Scientist: How does a nanobody grip a surface where opposite charges sit among aromatic and aliphatic side chains? That is the problem at this largely helical site on a RelE/ParE family toxin from a Fastidiosibacteraceae type II toxin-antitoxin system.

The target is: MRNYKIKKFASESKHISDADLKETLNYFASLDDLGKQRYSLGGSLYKLKVATDNKGKSGSSRTIIVFSDGVVCYWVHCFKKNEKENFTKRELVDFKKLSSILLSLSDSDVQTLIADKKLFEVI

The starting nanobody is: QVQLVESGGGLVQVGGSLRLSCVVSGSISDIYIIGWYRQAPGKRREMVADIDHDGDTNYAGSVKGRFTISRDNAKKTSYLQMNNVKPEDTGVYYCRLSGPKGYWGQGTQVTVSS

Computed backbone of the complex, before any changes:
Amino acid sequence: MRNYKIKKFASESKHISDADLKETLNYFASLDDLGKQRYSLGGSLYKLKVATDNKGKSGSSRTIIVFSDGVVCYWVHCFKKNEKENFTKRELVDFKKLSSILLSLSDSDVQTLIADKKLFEVI
Amino acid sequence: QVQLVESGGGLVQVGGSLRLSCVVSGSISDIYIIGWYRQAPGKRREMVADIDHDGDTNYAGSVKGRFTISRDNAKKTSYLQMNNVKPEDTGVYYCRLSGPKGYWGQGTQVTVSS
């Protein structure tokens, strides 16, 4: 499964290693359908908690992903629990619009965005 | 093989309390979601509560504030504390594990009597 972070997420998530992102995605992707639905924000959007090393009890970040099972994951937003608990309807609409754009990208579109440093592969 | 064993069901009076337990046994990963579902006669099985590996909980609106889900990771056990029970809480309560595979327990009967 292809795994990317958008430029904005990369700047928001400097405290999160790619290994932590991969571990979180491996957990989420391994869940059955009911398990995945537990984290759903609707559409292809999911809210996941990423634990980070050496951060103590509050050493976790909330993330928004665009996910197509068996195909691709895009990491699109990172925030702390105390910064934002709930998204407004407008914010969710905006994330859903971004989701549609990201899921429509061809492999060549993705490679162009990587070359332009607008998208980064999670390794 | 993973198995889920529920216990603690029975007869309880309206307004009373009951505690259900679900023990997960077998070879499993350490990271999973445990949920409680219930089914009344003639109705579909519905989610009651769940708790993920980090301890984050979800509740059905009909039980929020009355039921509390918890887990003990060392014992691989989930508890459902049912307080102020109502006749509508009557049904078979099933434990469910969500991981690489989904697993159901056999269920435990809860009957709320007036």

Colleague: The structures are models, so every effect on binding drawn from them is a prediction. Numbering runs sequentially along each chain, without an antibody scheme. Replacements are always in the binder, and the residues they touch are the target's.

Scientist: Take tyrosine 32 to isoleucine, glycine 99 to serine and lysine 101 to tyrosine. Gly99 shares a backbone hydrogen bond with target Asp32; the tyrosine grazes Tyr27, the lysine Asp32.

Colleague: Predicted affinity decreases sharply. The binder shifts and that bond disappears, perhaps because CDR3 needs glycine's flexibility.

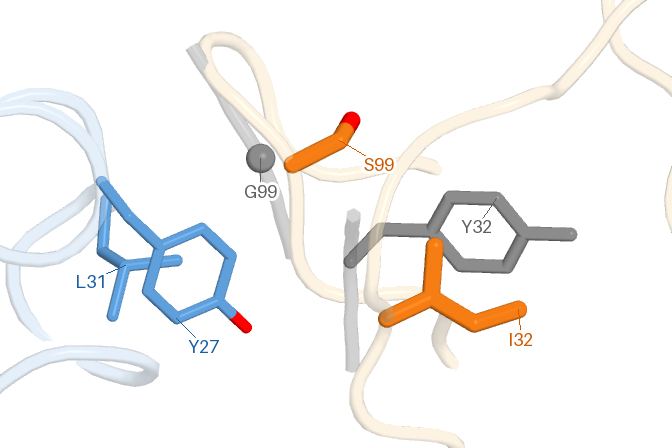
Glycine 99 to serine and tyrosine 32 to isoleucine, old side chains gray and new orange, with target Tyr27 and Leu31 blue. Only one of the repeated predictions is pictured each time, with dashes for its possible hydrogen bonds; a bond that most other predictions lack is treated as absent in the text.

Scientist: What about isoleucine 31 to leucine, aspartate 52 to tryptophan and aspartate 56 to phenylalanine? Ile31 grazes target Tyr27. In CDR2, Asp52 salt-bridges Arg38 and hydrogen-bonds Tyr39, while Asp56's backbone bonds to Arg38.

Colleague: This mutant underperforms badly in silico, with no reliable placement. Bulky aromatics probably suit Arg38 less than acids do.

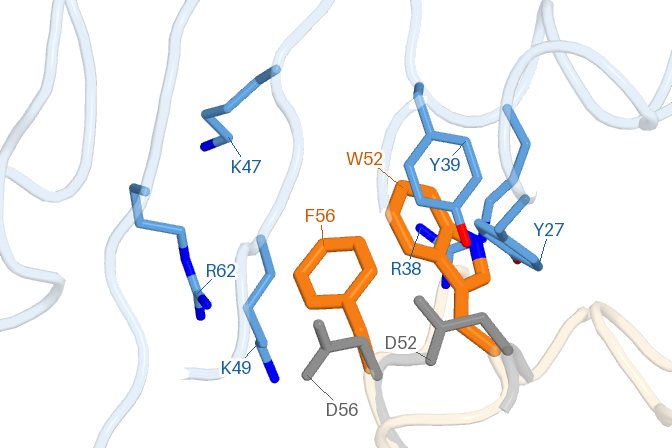
Aspartate 52 to tryptophan and aspartate 56 to phenylalanine, overlaid on the earlier pose near target Arg38 and Tyr39.

Scientist: And histidine 53 to tyrosine, aspartate 54 to leucine and asparagine 58 to lysine? His53 contacts and hydrogen-bonds target Tyr27, Asp54 salt-bridges Lys49, and Asn58 brushes Arg38.

Colleague: The modelled interface improves, making this the template for subsequent replacements. Tyr53 rests against Tyr27, Leu54 against Lys49 and Ala51, and Lys58 against Arg38, also bonding to its backbone. Added packing may outweigh the lost polar contacts.

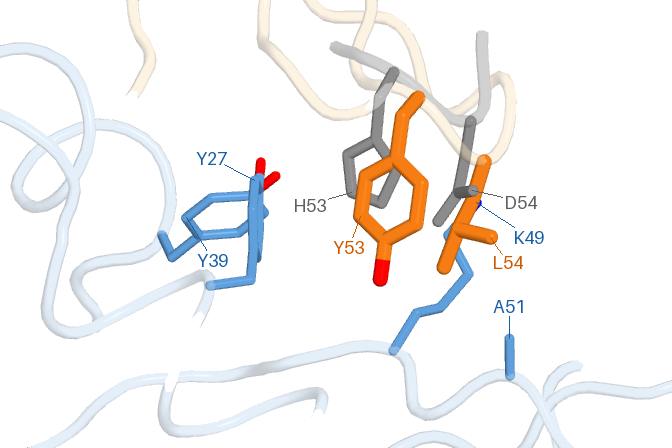
Aspartate 54 to leucine and histidine 53 to tyrosine beside target Tyr27, Lys49 and Ala51.

Scientist: Consider aspartate 50 to asparagine, aspartate 56 to lysine and proline 100 to valine. Both aspartates now salt-bridge target Arg38; the proline skims Ser30.

Colleague: A much weaker binder is expected, its position uncertain. Removing two negative charges and adding a positive one likely disfavors Arg38.

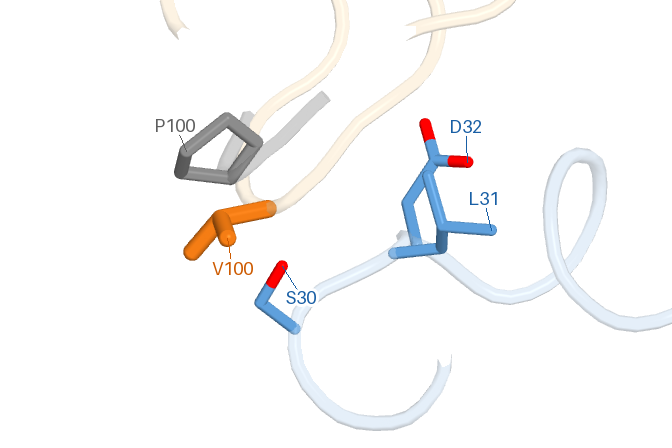
Proline 100 to valine, overlaid on the earlier pose near target Ser30.

Scientist: How about isoleucine 33 to alanine, aspartate 52 to glutamate and threonine 57 to valine? Ile33, in CDR1, nestles among target Leu31, Gly35, Arg38 and Tyr39. Asp52 holds the latter two, and Thr57 grazes Arg38.

Colleague: The combination is predicted to be very harmful, and no convincing complex forms. Alanine may leave a hollow, and glutamate may reach too far.

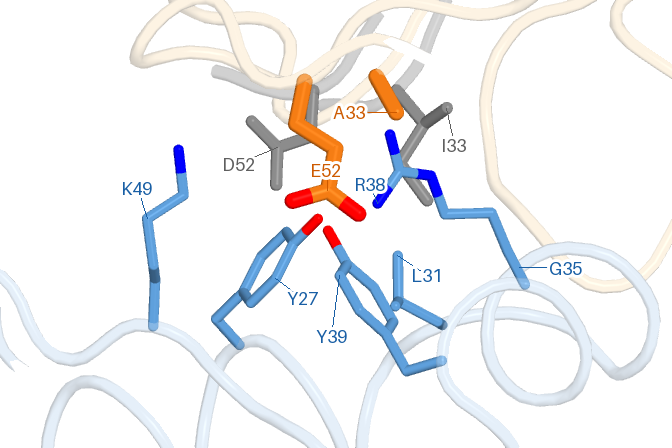
Aspartate 52 to glutamate and isoleucine 33 to alanine, overlaid on the earlier pose near target Arg38 and Tyr39.

Scientist: Take isoleucine 33 to leucine, in that same niche, with aspartate 56 to glutamate and glycine 102 to asparagine. Asp56 pairs with target Arg38; Gly102 brushes Asp32.

Colleague: Predicted affinity is about unchanged, so the template stays. Asn102 hydrogen-bonds Asp32, but Leu33 contacts only Arg38, which loses its salt bridges to positions 52 and 56. Gains and losses may cancel.

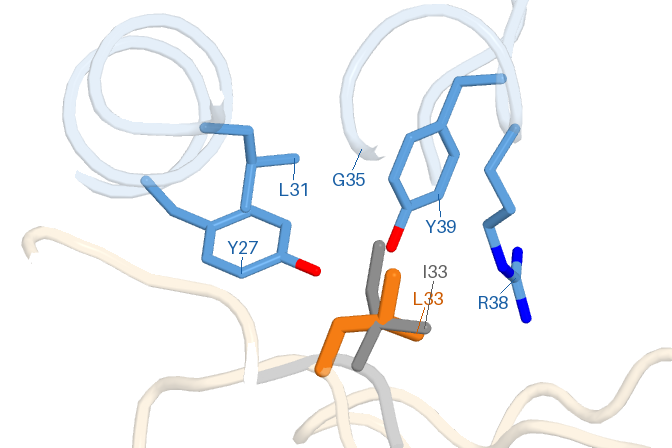
Isoleucine 33 to leucine beside target Gly35 and Arg38.

Scientist: What of isoleucine 33 to proline, leucine 54 to serine and arginine 96 to glycine? Ile33 fills its niche, Leu54 covers target Lys49 and Ala51, and Arg96 salt-bridges Asp32 while touching Leu34.

Colleague: The modelled interface deteriorates severely, leaving no trustworthy arrangement. Losing nonpolar bulk and a charge pair together is the likely cause.

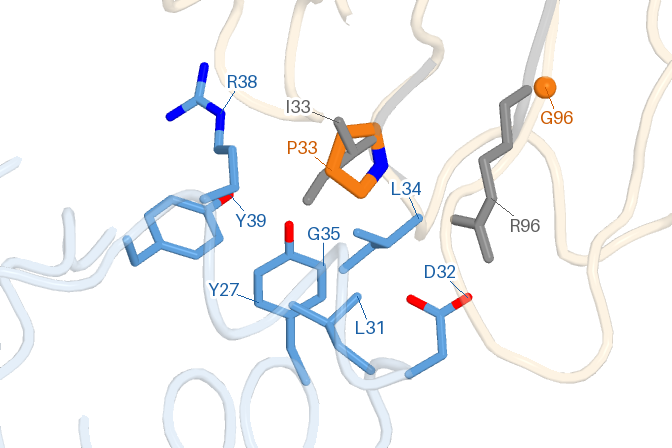
Isoleucine 33 to proline and arginine 96 to glycine, overlaid on the earlier pose near target Asp32 and Arg38.

Scientist: And tyrosine 53 to glutamine, arginine 96 to histidine and serine 98 to histidine? Tyr53 lies against target Tyr27, Arg96 pairs with Asp32, and Ser98 skims Leu31, Asp32 and Gly35.

Colleague: Predicted affinity decreases greatly. Gln53 still meets Tyr27, and His98 bonds to Asp32 and contacts Leu34 and Gly35. His96, however, disengages, probably lacking arginine's reach and charge.

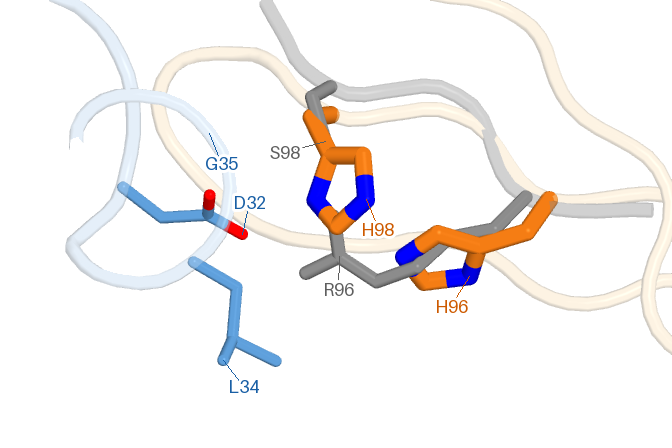
Serine 98 to histidine and arginine 96 to histidine beside target Asp32 and Leu34.

Scientist: Consider aspartate 52 to isoleucine, leucine 54 to phenylalanine and glycine 99 to arginine. Asp52 holds target Arg38 and Tyr39, Leu54 covers Lys49 and Ala51, and Gly99 brushes Ser30 through Asp32.

Colleague: This is expected to be a far weaker binder, without a dependable pose. Lost polar bonds or crowding could be responsible.

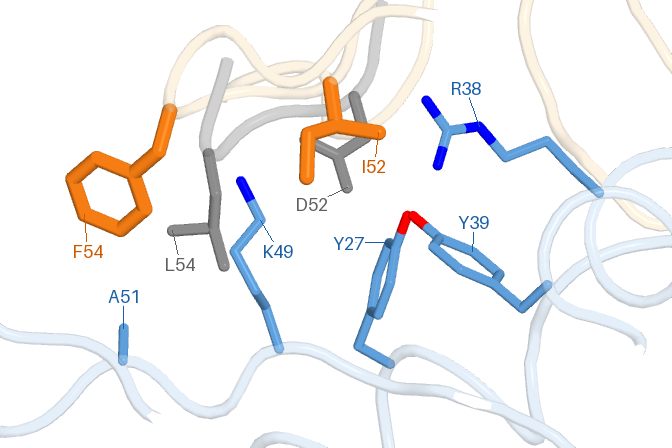
Aspartate 52 to isoleucine and leucine 54 to phenylalanine, overlaid on the earlier pose near target Tyr39 and Lys49.

Scientist: What does isoleucine 33 to leucine do alone? The isoleucine touches target Leu31, Gly35, Arg38 and Tyr39.

Colleague: It outperforms the template in silico and takes its place. Leu33 touches only Gly35 and Arg38, and binder Asp52 loses its salt bridge, so the contacts don't explain the gain. Its two earlier companions apparently offset the benefit.

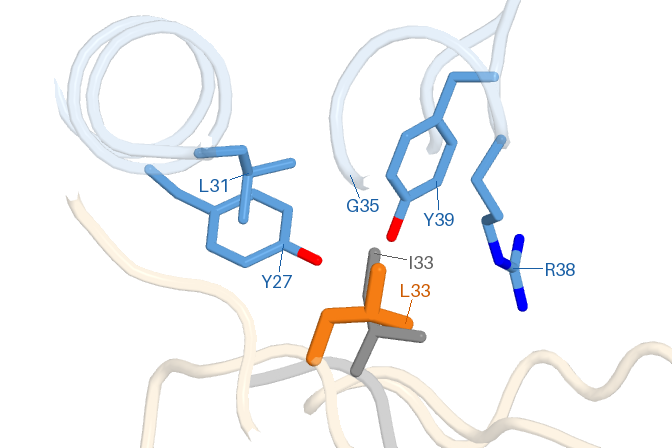
Isoleucine 33 to leucine among target Leu31, Gly35, Arg38 and Tyr39.

Scientist: How about aspartate 52 to isoleucine, tyrosine 53 to tryptophan and glycine 55 to isoleucine? Asp52 bonds to target Tyr39, Tyr53 meets Tyr27, and Gly55 has no lasting partner.

Colleague: Together they are predicted to be very harmful, and the docking becomes uncertain. Isoleucine cannot keep the Tyr39 bond, and added bulk may distort CDR2.

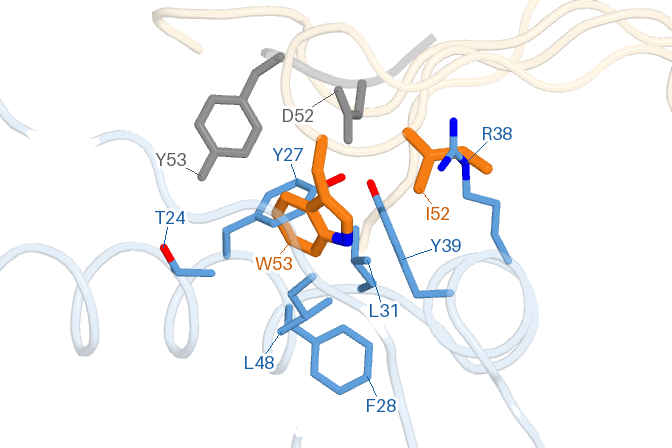
Tyrosine 53 to tryptophan and aspartate 52 to isoleucine, overlaid on the earlier pose near target Tyr27 and Tyr39.

Scientist: Take serine 29 to proline, isoleucine 31 to arginine and proline 100 to asparagine. Ser29 has no consistent contact, Ile31 now leans on target Tyr27, and Pro100 grazes Ser30 and Asp32.

Colleague: Predicted affinity increases, and this mutant becomes the template. Arg31 keeps Tyr27 and adds a salt bridge to Glu23. That plausibly helps, though Pro29 and Asn100 could contribute without new contacts.

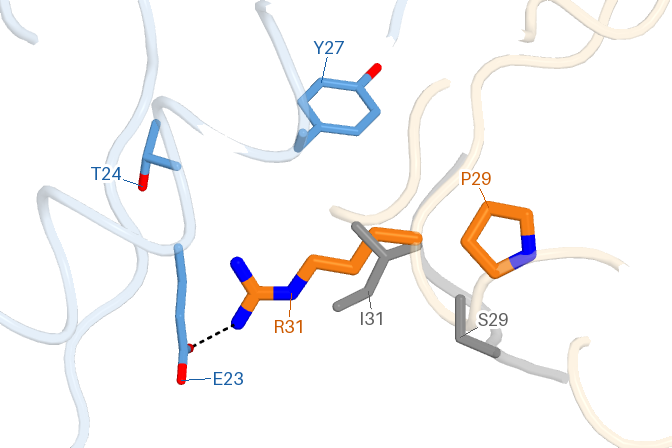
Isoleucine 31 to arginine and serine 29 to proline with target Glu23 and Tyr27.

Scientist: And aspartate 50 to glutamate, aspartate 52 to leucine and asparagine 100 to aspartate? Both aspartates salt-bridge target Arg38 here, Asp52 also bonds to Tyr39, and Asn100 skims Ser30 and Asp32.

Colleague: The mutant underperforms heavily in silico, with no credible placement. Disturbing the acids around Arg38 and Tyr39 is a likely reason.

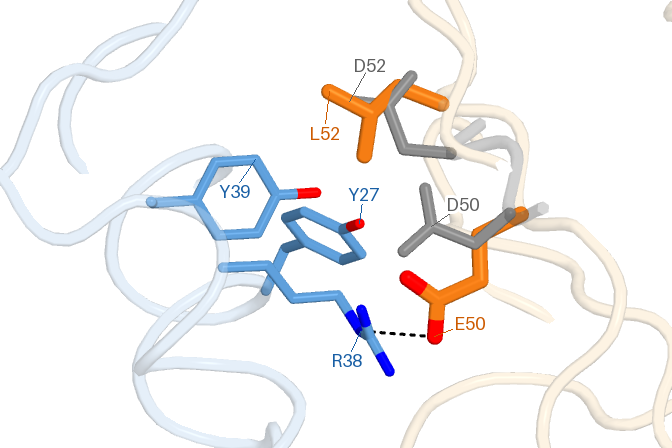
Aspartate 52 to leucine and aspartate 50 to glutamate with target Arg38 and Tyr39.

Scientist: What about tyrosine 53 to aspartate, leucine 54 to glutamine and glycine 102 to leucine? Tyr53 contacts target Tyr27, Leu54 contacts Lys49, and Gly102's backbone bonds to Asp32.

Colleague: The modelled interface deteriorates. Gln54 bonds to Lys49's backbone and binder Gly99 to Ser30, but Asp53 hardly reaches Tyr27, and positions 99 and 102 lose their Asp32 bonds. Those losses seem to dominate.

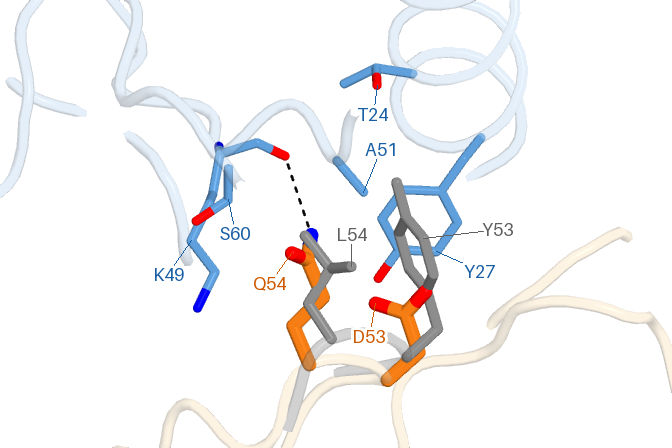
Leucine 54 to glutamine and tyrosine 53 to aspartate beside target Tyr27 and Lys49.

Scientist: Consider aspartate 50 to tryptophan, serine 98 to arginine and glycine 99 to asparagine. Asp50 pairs with target Arg38; the others hydrogen-bond Asp32.

Colleague: A weaker binder is expected. Trp50 covers Leu34, Gly35 and Arg38, Arg98 salt-bridges Asp32, and Asn99 bonds to Ser30. Yet Arg38 loses its salt bridges to positions 50 and 56, which may cost more.

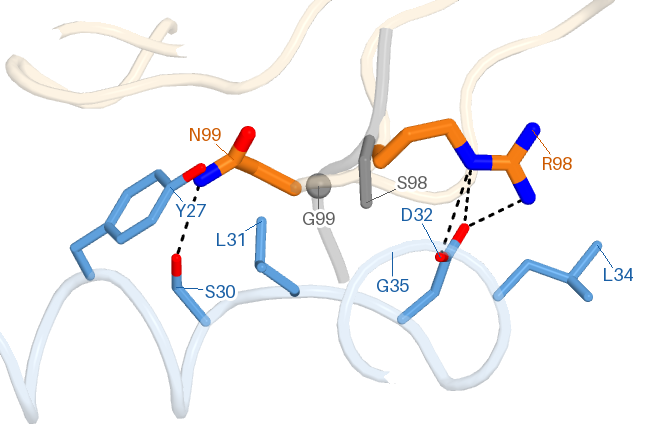
Serine 98 to arginine and glycine 99 to asparagine beside target Ser30 and Asp32.

Scientist: What does aspartate 52 to glutamine do alone, where the acid holds target Arg38 and Tyr39?

Colleague: Predicted affinity decreases steeply. Gln52 merely brushes both, suggesting a need for the short acid, which fits every other replacement there.

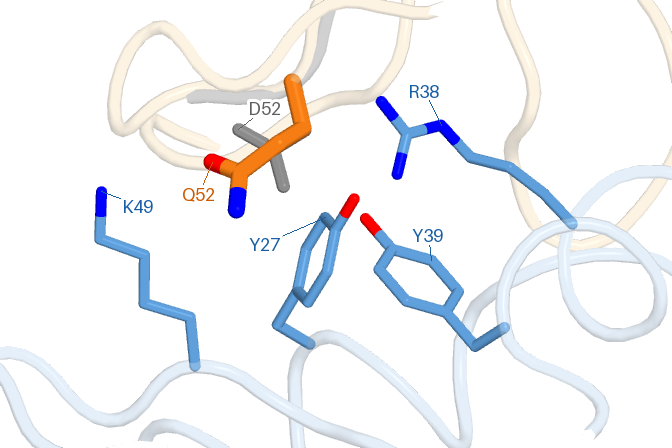
Aspartate 52 to glutamine beside target Arg38 and Tyr39.

Scientist: And tyrosine 53 to aspartate, lysine 58 to asparagine and serine 98 to valine? Tyr53 meets target Tyr27, Lys58 lies along Arg38, and Ser98 hydrogen-bonds Asp32.

Colleague: The set is predicted to be very harmful. All three positions keep only glancing contact, and binder Gly102 loses its Asp32 bond, probably loosening several anchors at once.

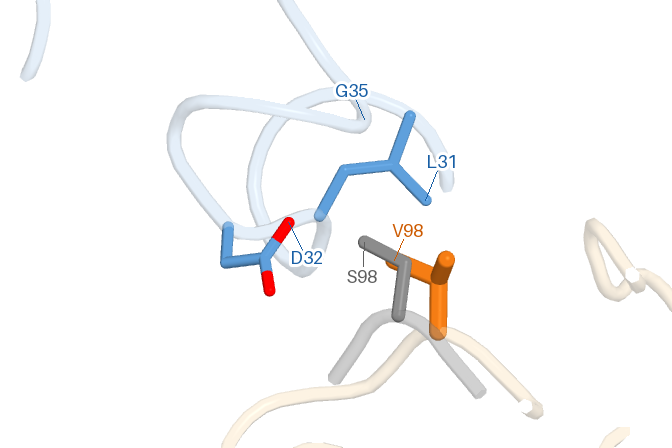
Serine 98 to valine beside target Leu31, Asp32 and Gly35.

Scientist: Which design comes out best?

Colleague: The template carrying Pro29, Arg31, Leu33, Tyr53, Leu54, Lys58 and Asn100. It far outperforms the start in silico, with a confidently modelled interface.

Its sequence is: QVQLVESGGGLVQVGGSLRLSCVVSGSIPDRYLIGWYRQAPGKRREMVADIDYLGDTKYAGSVKGRFTISRDNAKKTSYLQMNNVKPEDTGVYYCRLSGNKGYWGQGTQVTVSS

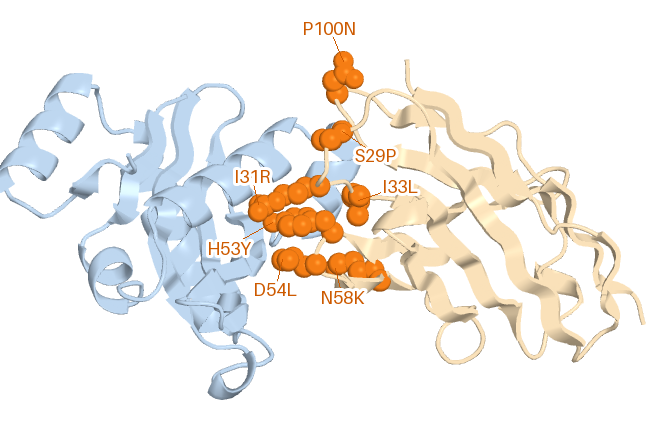
The whole complex, target pale blue and binder pale orange, with side chains that differ from the start as orange spheres.

Scientist: So what does this target want?

Colleague: The predictions favor aspartates at binder positions 50, 52 and 56 around target Arg38. The evidence is clearest for Asp52, which also bonds to Tyr39. Leucine is preferred to isoleucine at 33, against Gly35 and Arg38.

The remaining preferences rest on combined replacements: Arg31 for target Glu23, aromatic Tyr53 for Tyr27, and Leu54 and Lys58 lying along Lys49 and Arg38. In CDR3, the models favor surrounding target Asp32 with positive Arg96, small polar Ser98 and the backbones of Gly99 and Gly102. They argue against replacing Asp52, stripping charge from around Arg38 or Asp32, and trading these polar anchors for bulk.